Student: The binder, a nanobody, covers a patch of the general stress protein from Chitinophagaceae where two helical stretches meet several loops.

The target sequence is: MNSWKRVEEIEDFYTLLENSATKPQIIFKDSTTCGISAHAKHRLKEGYGQLEGKVDFNYLDLLSFRPISNLIAKELKVTHQSPQIIVLKDKQVVYTSSHHAIDPAVIARHLS

The starting nanobody is: EVQLVESGGGVVQPGGSLRLSCAASGFTDNNYFMYWYRQAAGIERELIASISPDGTTLYVDSVKGRFTISRDNSENTMYLQMNSLRAEDTGLYYCAAEYLYDDFGEGSEYYWGQGTLVTVSS

The two are predicted to dock like this:
């Protein structure tokens, strides 16, 4: 089905950053009480087949793990948005999107 | 006006304990994260522990198992219980709060206390 890894420790972020040197990493910041995030999450689940095998998908509950969300924004120099997708390759941000713009087909075009 | 006031810092021997407090005032509800940051001499202040509005905690590895963060929403006060203190725990400890001004967690504002000094020395 899907292999979304949960980011719940500070070390989980540094691990995915290191892993981005060998395989693209997606970070999805989810606001679990927000309808915009619920719709974005649904789109990602429905379109996951376009990403499967090409990326590791990392899920962050930004309402429970706010300090990790803040660390990500600081370390990657990406302004926090909710919900948000960040795509990493070789420890570099190659694409971001937020809100209604979160679309698995668009994300897939930035994986190669 | 939001204010954060730390207390409980002091001098303690290695292996000892201290309990820090952070009293918050001026928030209109409990929709804020509370944090402890530590600043050693010559280093940027670093997050060491956090607690969410619903009580979810997070710790950096260097303090896990030794420090415990807690909050009492009825008193608007956060605590840091520091056990098994080491010389490297010496530093200025800051309380911080991050108020979420929307319910989906996009917008926020940080508030800082003045800091309380912890010295671990023989």

What lies in that patch?

Tutor: Target R66, P67 and N70 sit on a helix, while S31, C34 and H80 through S82 lie in loops facing the binder's third binding loop, CDR3. Numbering is sequential along each chain, not by an antibody scheme. Every structure and outcome here is computed, not measured.

Student: Binder Y35, in CDR1, rests against target P67. Does Y35W make the association less stable?

Tutor: Yes, it is predicted to be less stable. No reliable pose emerges, but tryptophan may be too bulky beside the helix.

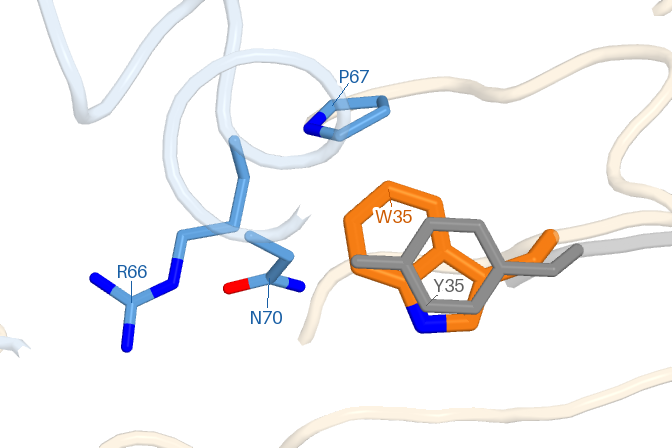
Y35W is shown with target R66, P67 and N70, with the old side chain gray, the new one orange and target residues blue. Throughout, dashed lines are the polar contacts of just the one model drawn; a bond that most other predictions lack is treated as absent in the text.

Student: In CDR3, L100 grazes target L63 and R66. Binder F104 touches target C34 and makes backbone hydrogen bonds to S31 and S82, while binder E106 lies against target Q81 and hydrogen-bonds to H99. Which way does binding move with L100F, F104N and E106D?

Tutor: Downward, in the prediction. The new contacts are uncertain, though the shorter aspartate might struggle to reach H99.

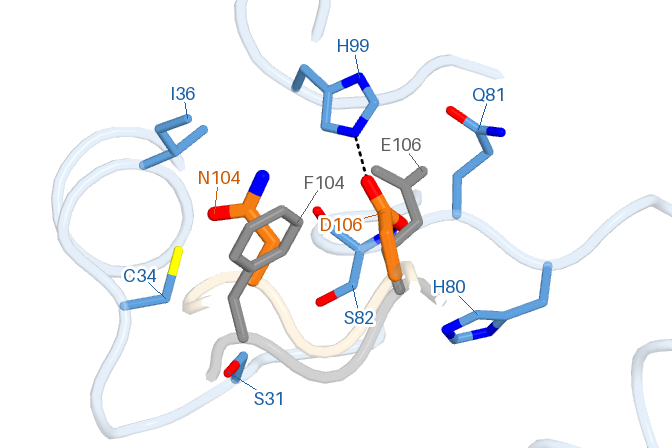
F104N and E106D are shown with target C34, Q81, S82 and H99.

Student: Binder G105 makes backbone hydrogen bonds to target R66 and H80. Does G105L, with F104G and E106D, reduce affinity?

Tutor: Yes, predicted affinity falls, with no dependable placement. Glycine may allow a close approach that leucine cannot, but three neighbors change at once.

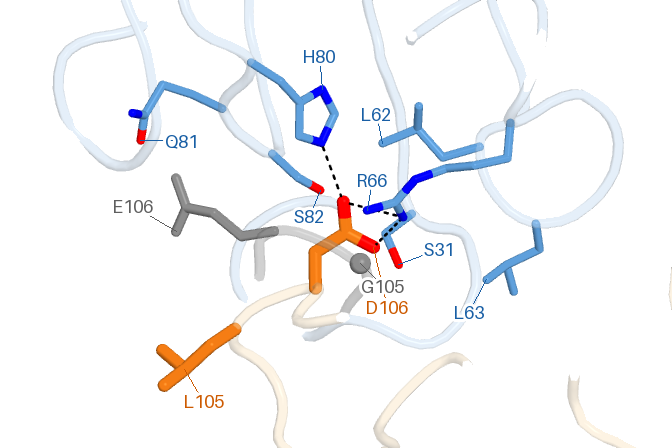
E106D and G105L appear with target R66, H80 and Q81.

Student: F104S and E106N alter the residues facing target C34 and H99. How does this variant compare with the working design?

Tutor: It is expected to bind worse. Its contacts are unresolved; losing glutamate's reach and charge is one possible cause.

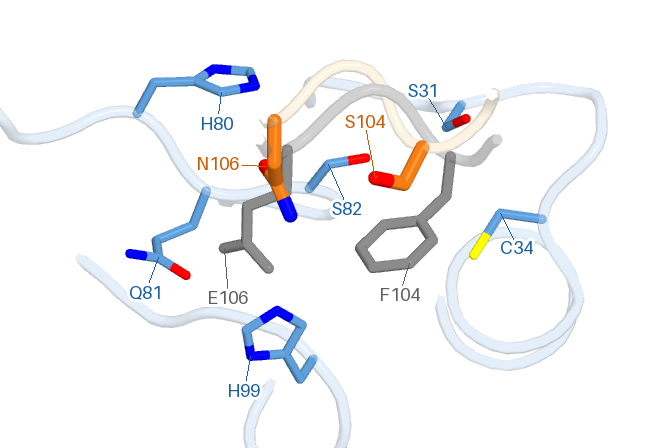
F104S and E106N appear with target C34, Q81 and H99.

Student: S50, in CDR2, touches target P67. Does S50T, with L100I at the light contact on target L63 and R66, destabilize the association?

Tutor: Yes, computed stability drops. The pose is unclear, but both new side chains branch near the backbone, which might fit poorly.

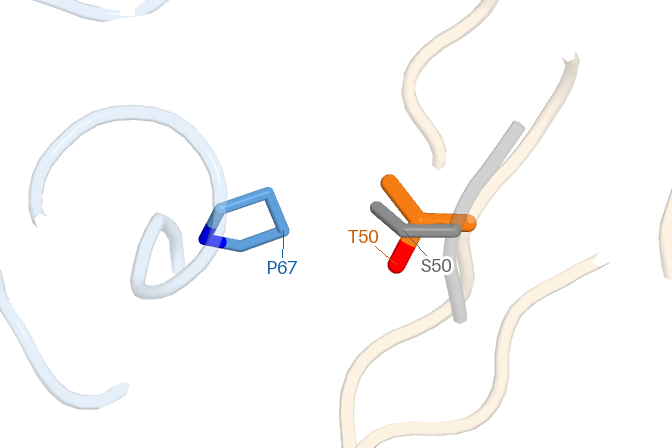
S50T is shown with target P67.

Student: Binder S52 just brushes target S64. Which way does binding go when S52P joins S50T and G105M?

Tutor: Sharply downward, as modelled, with no trustworthy pose. Proline could distort CDR2, and methionine could crowd the place where glycine approaches the target.

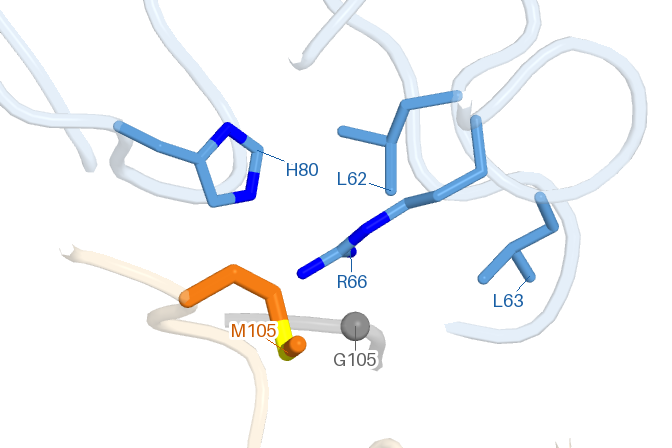
G105M, laid onto the working design's pose, is shown with target L62, L63, R66 and H80.

Student: T56, in CDR2, lies against target F65. Does T56V, with L100N and F104A in CDR3, lower affinity?

Tutor: Yes, predicted affinity decreases. There are no reliable contacts to show which substitution is responsible.

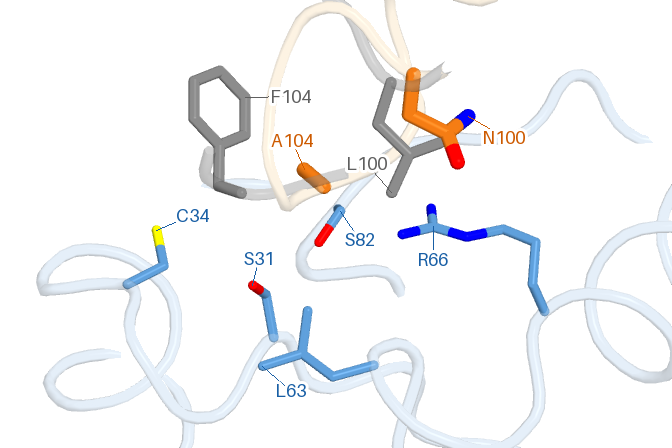
F104A and L100N appear with target C34, L63 and R66.

Student: Y35N puts a small polar residue in place of the ring on target P67. How does it compare?

Tutor: It is predicted to bind comparably, but in a different pose, where binder N35 only grazes target G35. The tie therefore says little about asparagine in the original pose, and the working design keeps Y35.

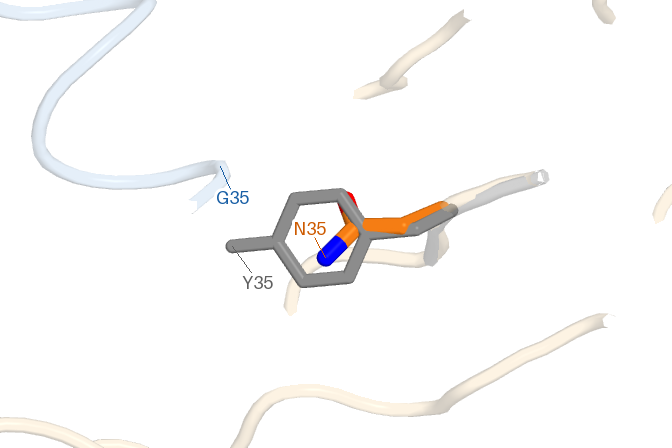
Y35N is shown with target G35, with the old binder laid onto the new pose.

Student: F33, in CDR1, covers target R66 and P67, and L58, in CDR2, nestles against target I10, P67 and I68. Do F33M and L58I make the complex less stable?

Tutor: Yes, according to the prediction, which leaves the pose unsettled. Isoleucine's different branching may suit that nonpolar patch less well, although F33M could contribute.

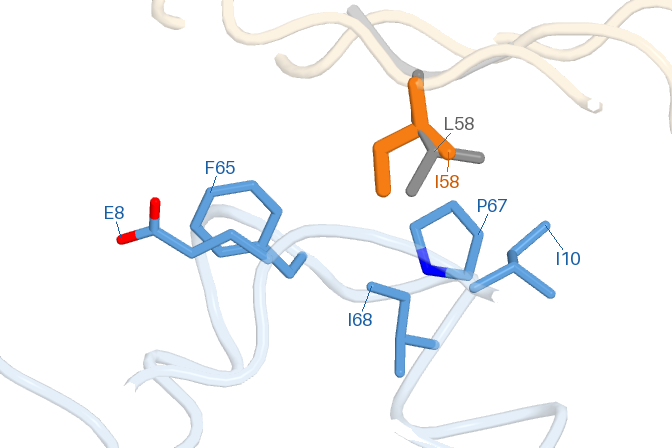
L58I is shown with target I10, P67 and I68.

Student: Binder T57 has no consistent target contact. Where does binding head with T57A, plus F104A and G105Y in the stretch bonded to the target loops?

Tutor: Predicted binding deteriorates. The geometry is uncertain, but a large ring replacing glycine could disrupt those backbone bonds.

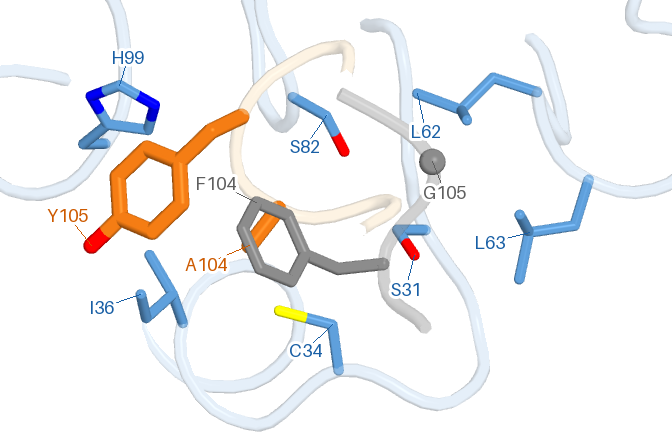
G105Y and F104A, laid onto the working design's pose, appear with target C34, L62, L63 and S82.

Student: Y35L replaces the ring on target P67, and E106D shortens the side chain reaching target H99. How does the pair fare against the working design?

Tutor: It is modelled to bind worse, without a clear pose. Shortening E106 again accompanies a loss, though its share is unknown.

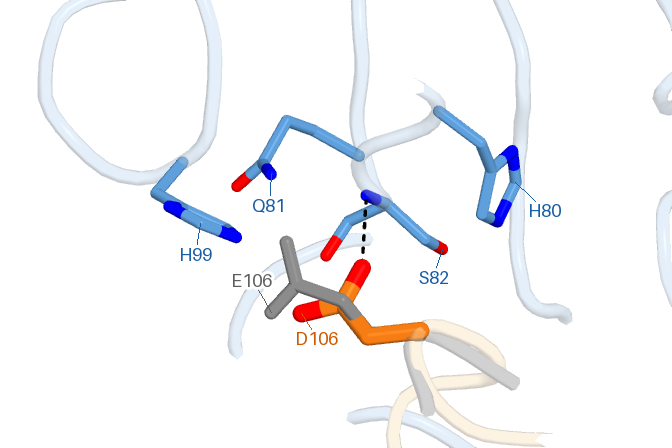
E106D is shown with target H80, Q81, S82 and H99.

Student: Binder S108 hydrogen-bonds to target R66, as does the backbone of binder G105. Do G105A and S108T loosen the association?

Tutor: Yes, it is expected to weaken. No firm contacts emerge, but even an added methyl group may be hard to accommodate near R66. The starting nanobody remains the working design.

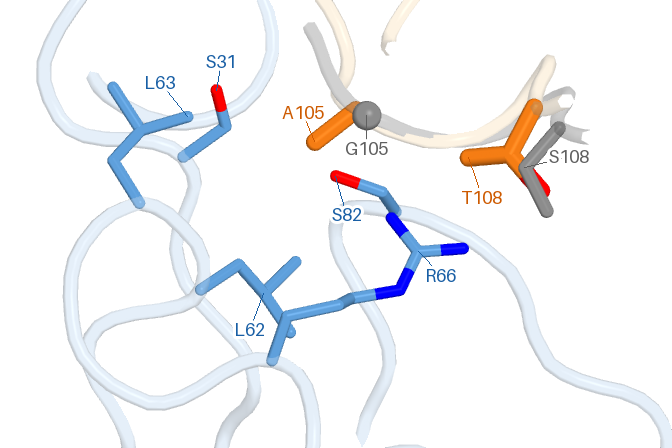
G105A and S108T appear with target L62, L63 and R66.

Student: Binder D103 makes a backbone hydrogen bond to target T33. Which way does binding move with D103A and, against target F65, T56V?

Tutor: Strongly upward in the prediction, so both enter the working design. A103 keeps the backbone bond, V56 touches target S64 as well as F65, and binder F33 also gains S64. Valine's nonpolar surface plausibly suits F65, and alanine may spare the cost of stripping water from an unpaired charge. Neither can be credited alone.

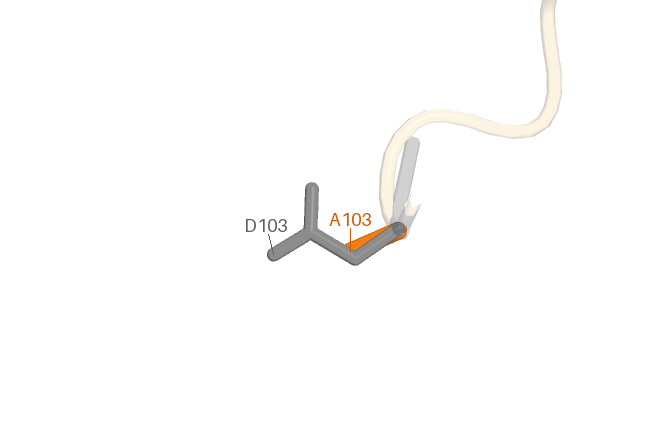
D103A is shown with no target residue close enough to draw.

Student: Binder F33 now touches target L63, S64, R66 and P67. In CDR3, G107 has no lasting contact, and Y110 hydrogen-bonds to target N70. Do F33V, G107Y and Y110W reduce affinity?

Tutor: No, predicted affinity increases, and all three are carried forward. V33 touches only R66, Y107 makes no lasting contact, and W110 merely skims N70. Binder Y35 gains a hydrogen bond to N70 and framework L47 meets P67, while binder L100 loses its packing against R66 and S108 its hydrogen bond there. The binder may settle differently on the helix, but these contacts don't clearly explain the gain.

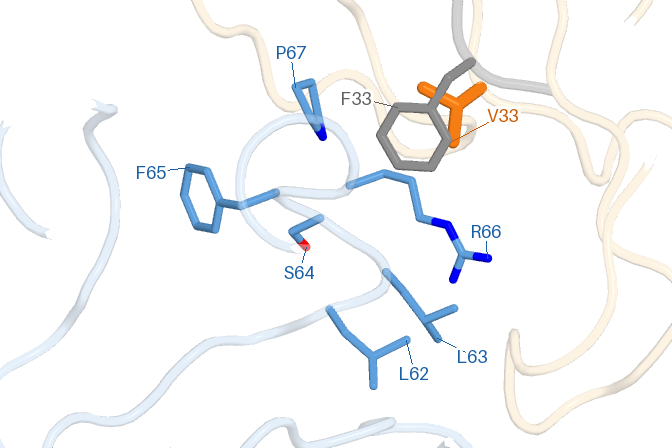
F33V is shown with target L63, S64, R66 and P67.

Student: Binder S50 still touches target P67, binder G105 bonds to target R66 and H80, and binder S108 now only grazes R66. How does the variant with S50G, G105D and S108R compare?

Tutor: It is predicted to bind far worse and has no dependable pose. Aspartate may crowd the glycine's position, arginine may repel R66, and S50G may give up contact with P67.

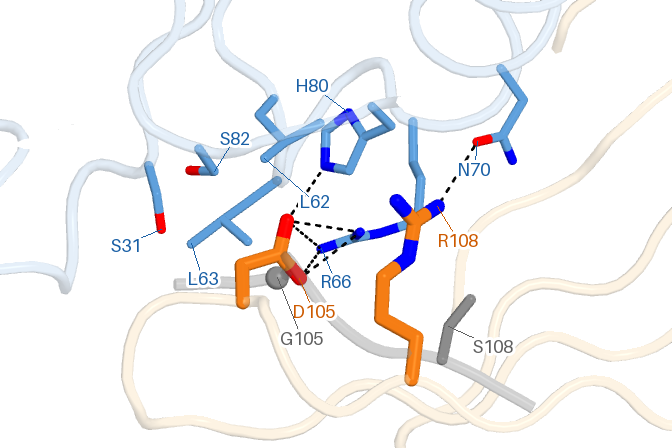
G105D and S108R appear with target R66, N70 and H80.

Student: Binder F104 now rests on target C34 and I36, with its backbone bonded to S31 and S82. Does F104A alone make the association less stable?

Tutor: No, it is predicted to be more stable, and A104 joins the working design. It loses I36 but keeps C34 and the backbone bonds, suggesting that the backbone matters more than the ring. The earlier losses involving F104A may reflect its companion substitutions or the different background.

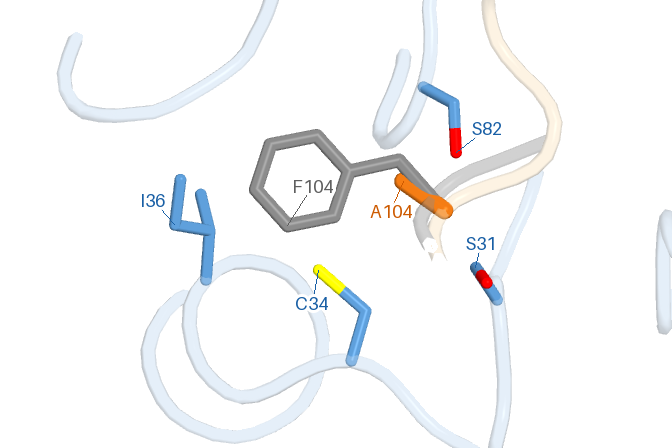
F104A is shown with target S31, C34, I36 and S82.

Student: Binder V33 lies against target R66, which binder S108 brushes. What direction does binding take with V33I and S108R?

Tutor: Steeply downward, as computed. The contacts are uncertain, but S108R again accompanies a large loss, consistent with repulsion from R66. Isoleucine's part cannot be separated.

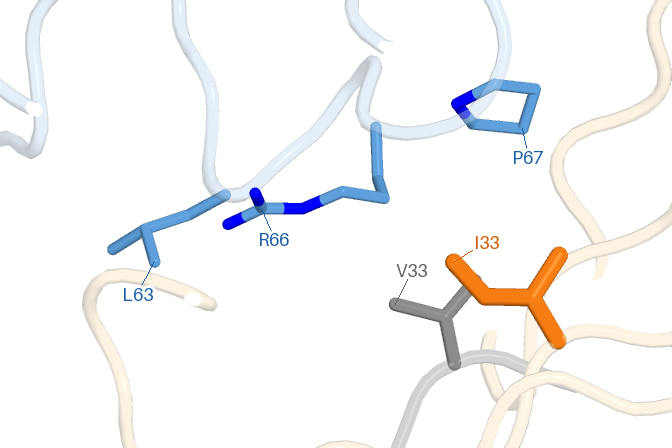
V33I is shown with target L63, R66 and P67.

Student: Binder A104 touches target C34 and bonds to S31 and S82. Does A104L reduce affinity?

Tutor: Yes, predicted affinity decreases. Leucine keeps those contacts and adds packing against target I36 and S82, while binder D61 comes near the like-charged target E9. A larger side chain may shift the binder unfavorably, so more contact need not mean a better fit.

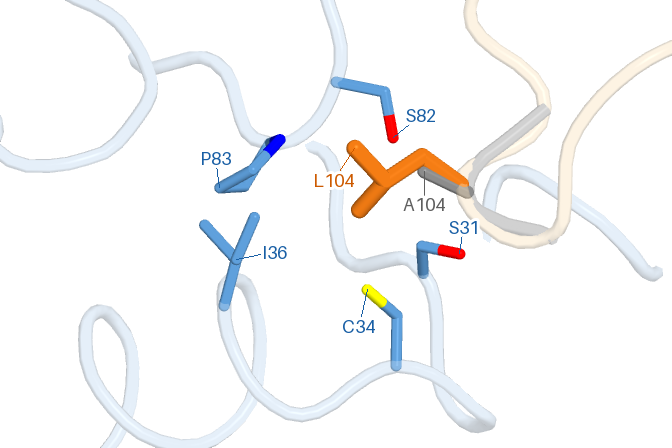
A104L is shown with target S31, C34, I36 and S82.

Student: Which design comes out best overall?

Tutor: The one carrying F33V, T56V, D103A, F104A, G107Y and Y110W, which is predicted to bind far better than the start, with a confidently modelled interface.

Its sequence is: EVQLVESGGGVVQPGGSLRLSCAASGFTDNNYVMYWYRQAAGIERELIASISPDGVTLYVDSVKGRFTISRDNSENTMYLQMNSLRAEDTGLYYCAAEYLYDAAGEYSEWYWGQGTLVTVSS

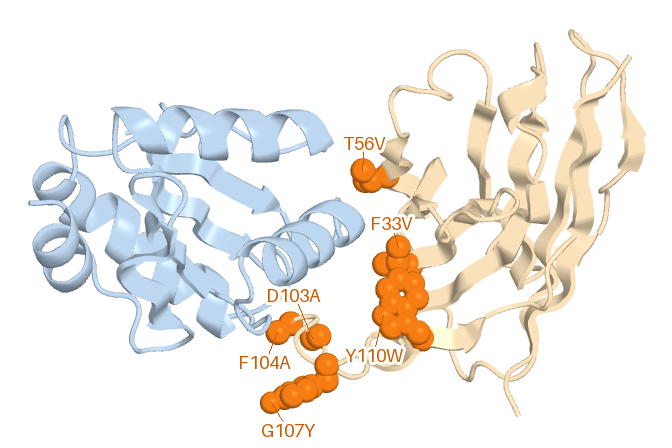
The whole final complex is shown with the target pale blue, the binder pale orange and side chains that differ from the start as orange spheres.

Student: So what does this target want from a binder?

Tutor: The predictions favor nonpolar side chains on and beside the helix: binder V33 on target R66, binder V56 on target S64 and F65, and binder L58 on target I10, P67 and I68. Binder Y35, L47 and S50 also surround P67. The binder's acidic E98 forms a salt bridge with R66 and, like Y35, hydrogen-bonds to N70, though no variant tests E98.

Against the target loops, they favor small residues, A103, A104 and G105, whose backbone bonds to target S31, T33, S82 and H80 as well as R66, followed by a glutamate at 106 long enough to reach target H99.

They disfavor tryptophan at binder position 35 and leucine or phenylalanine at 104. Replacing G105, shortening E106, altering S50 or L100, and putting arginine at 108 also look best avoided, although that evidence comes only from combined substitutions.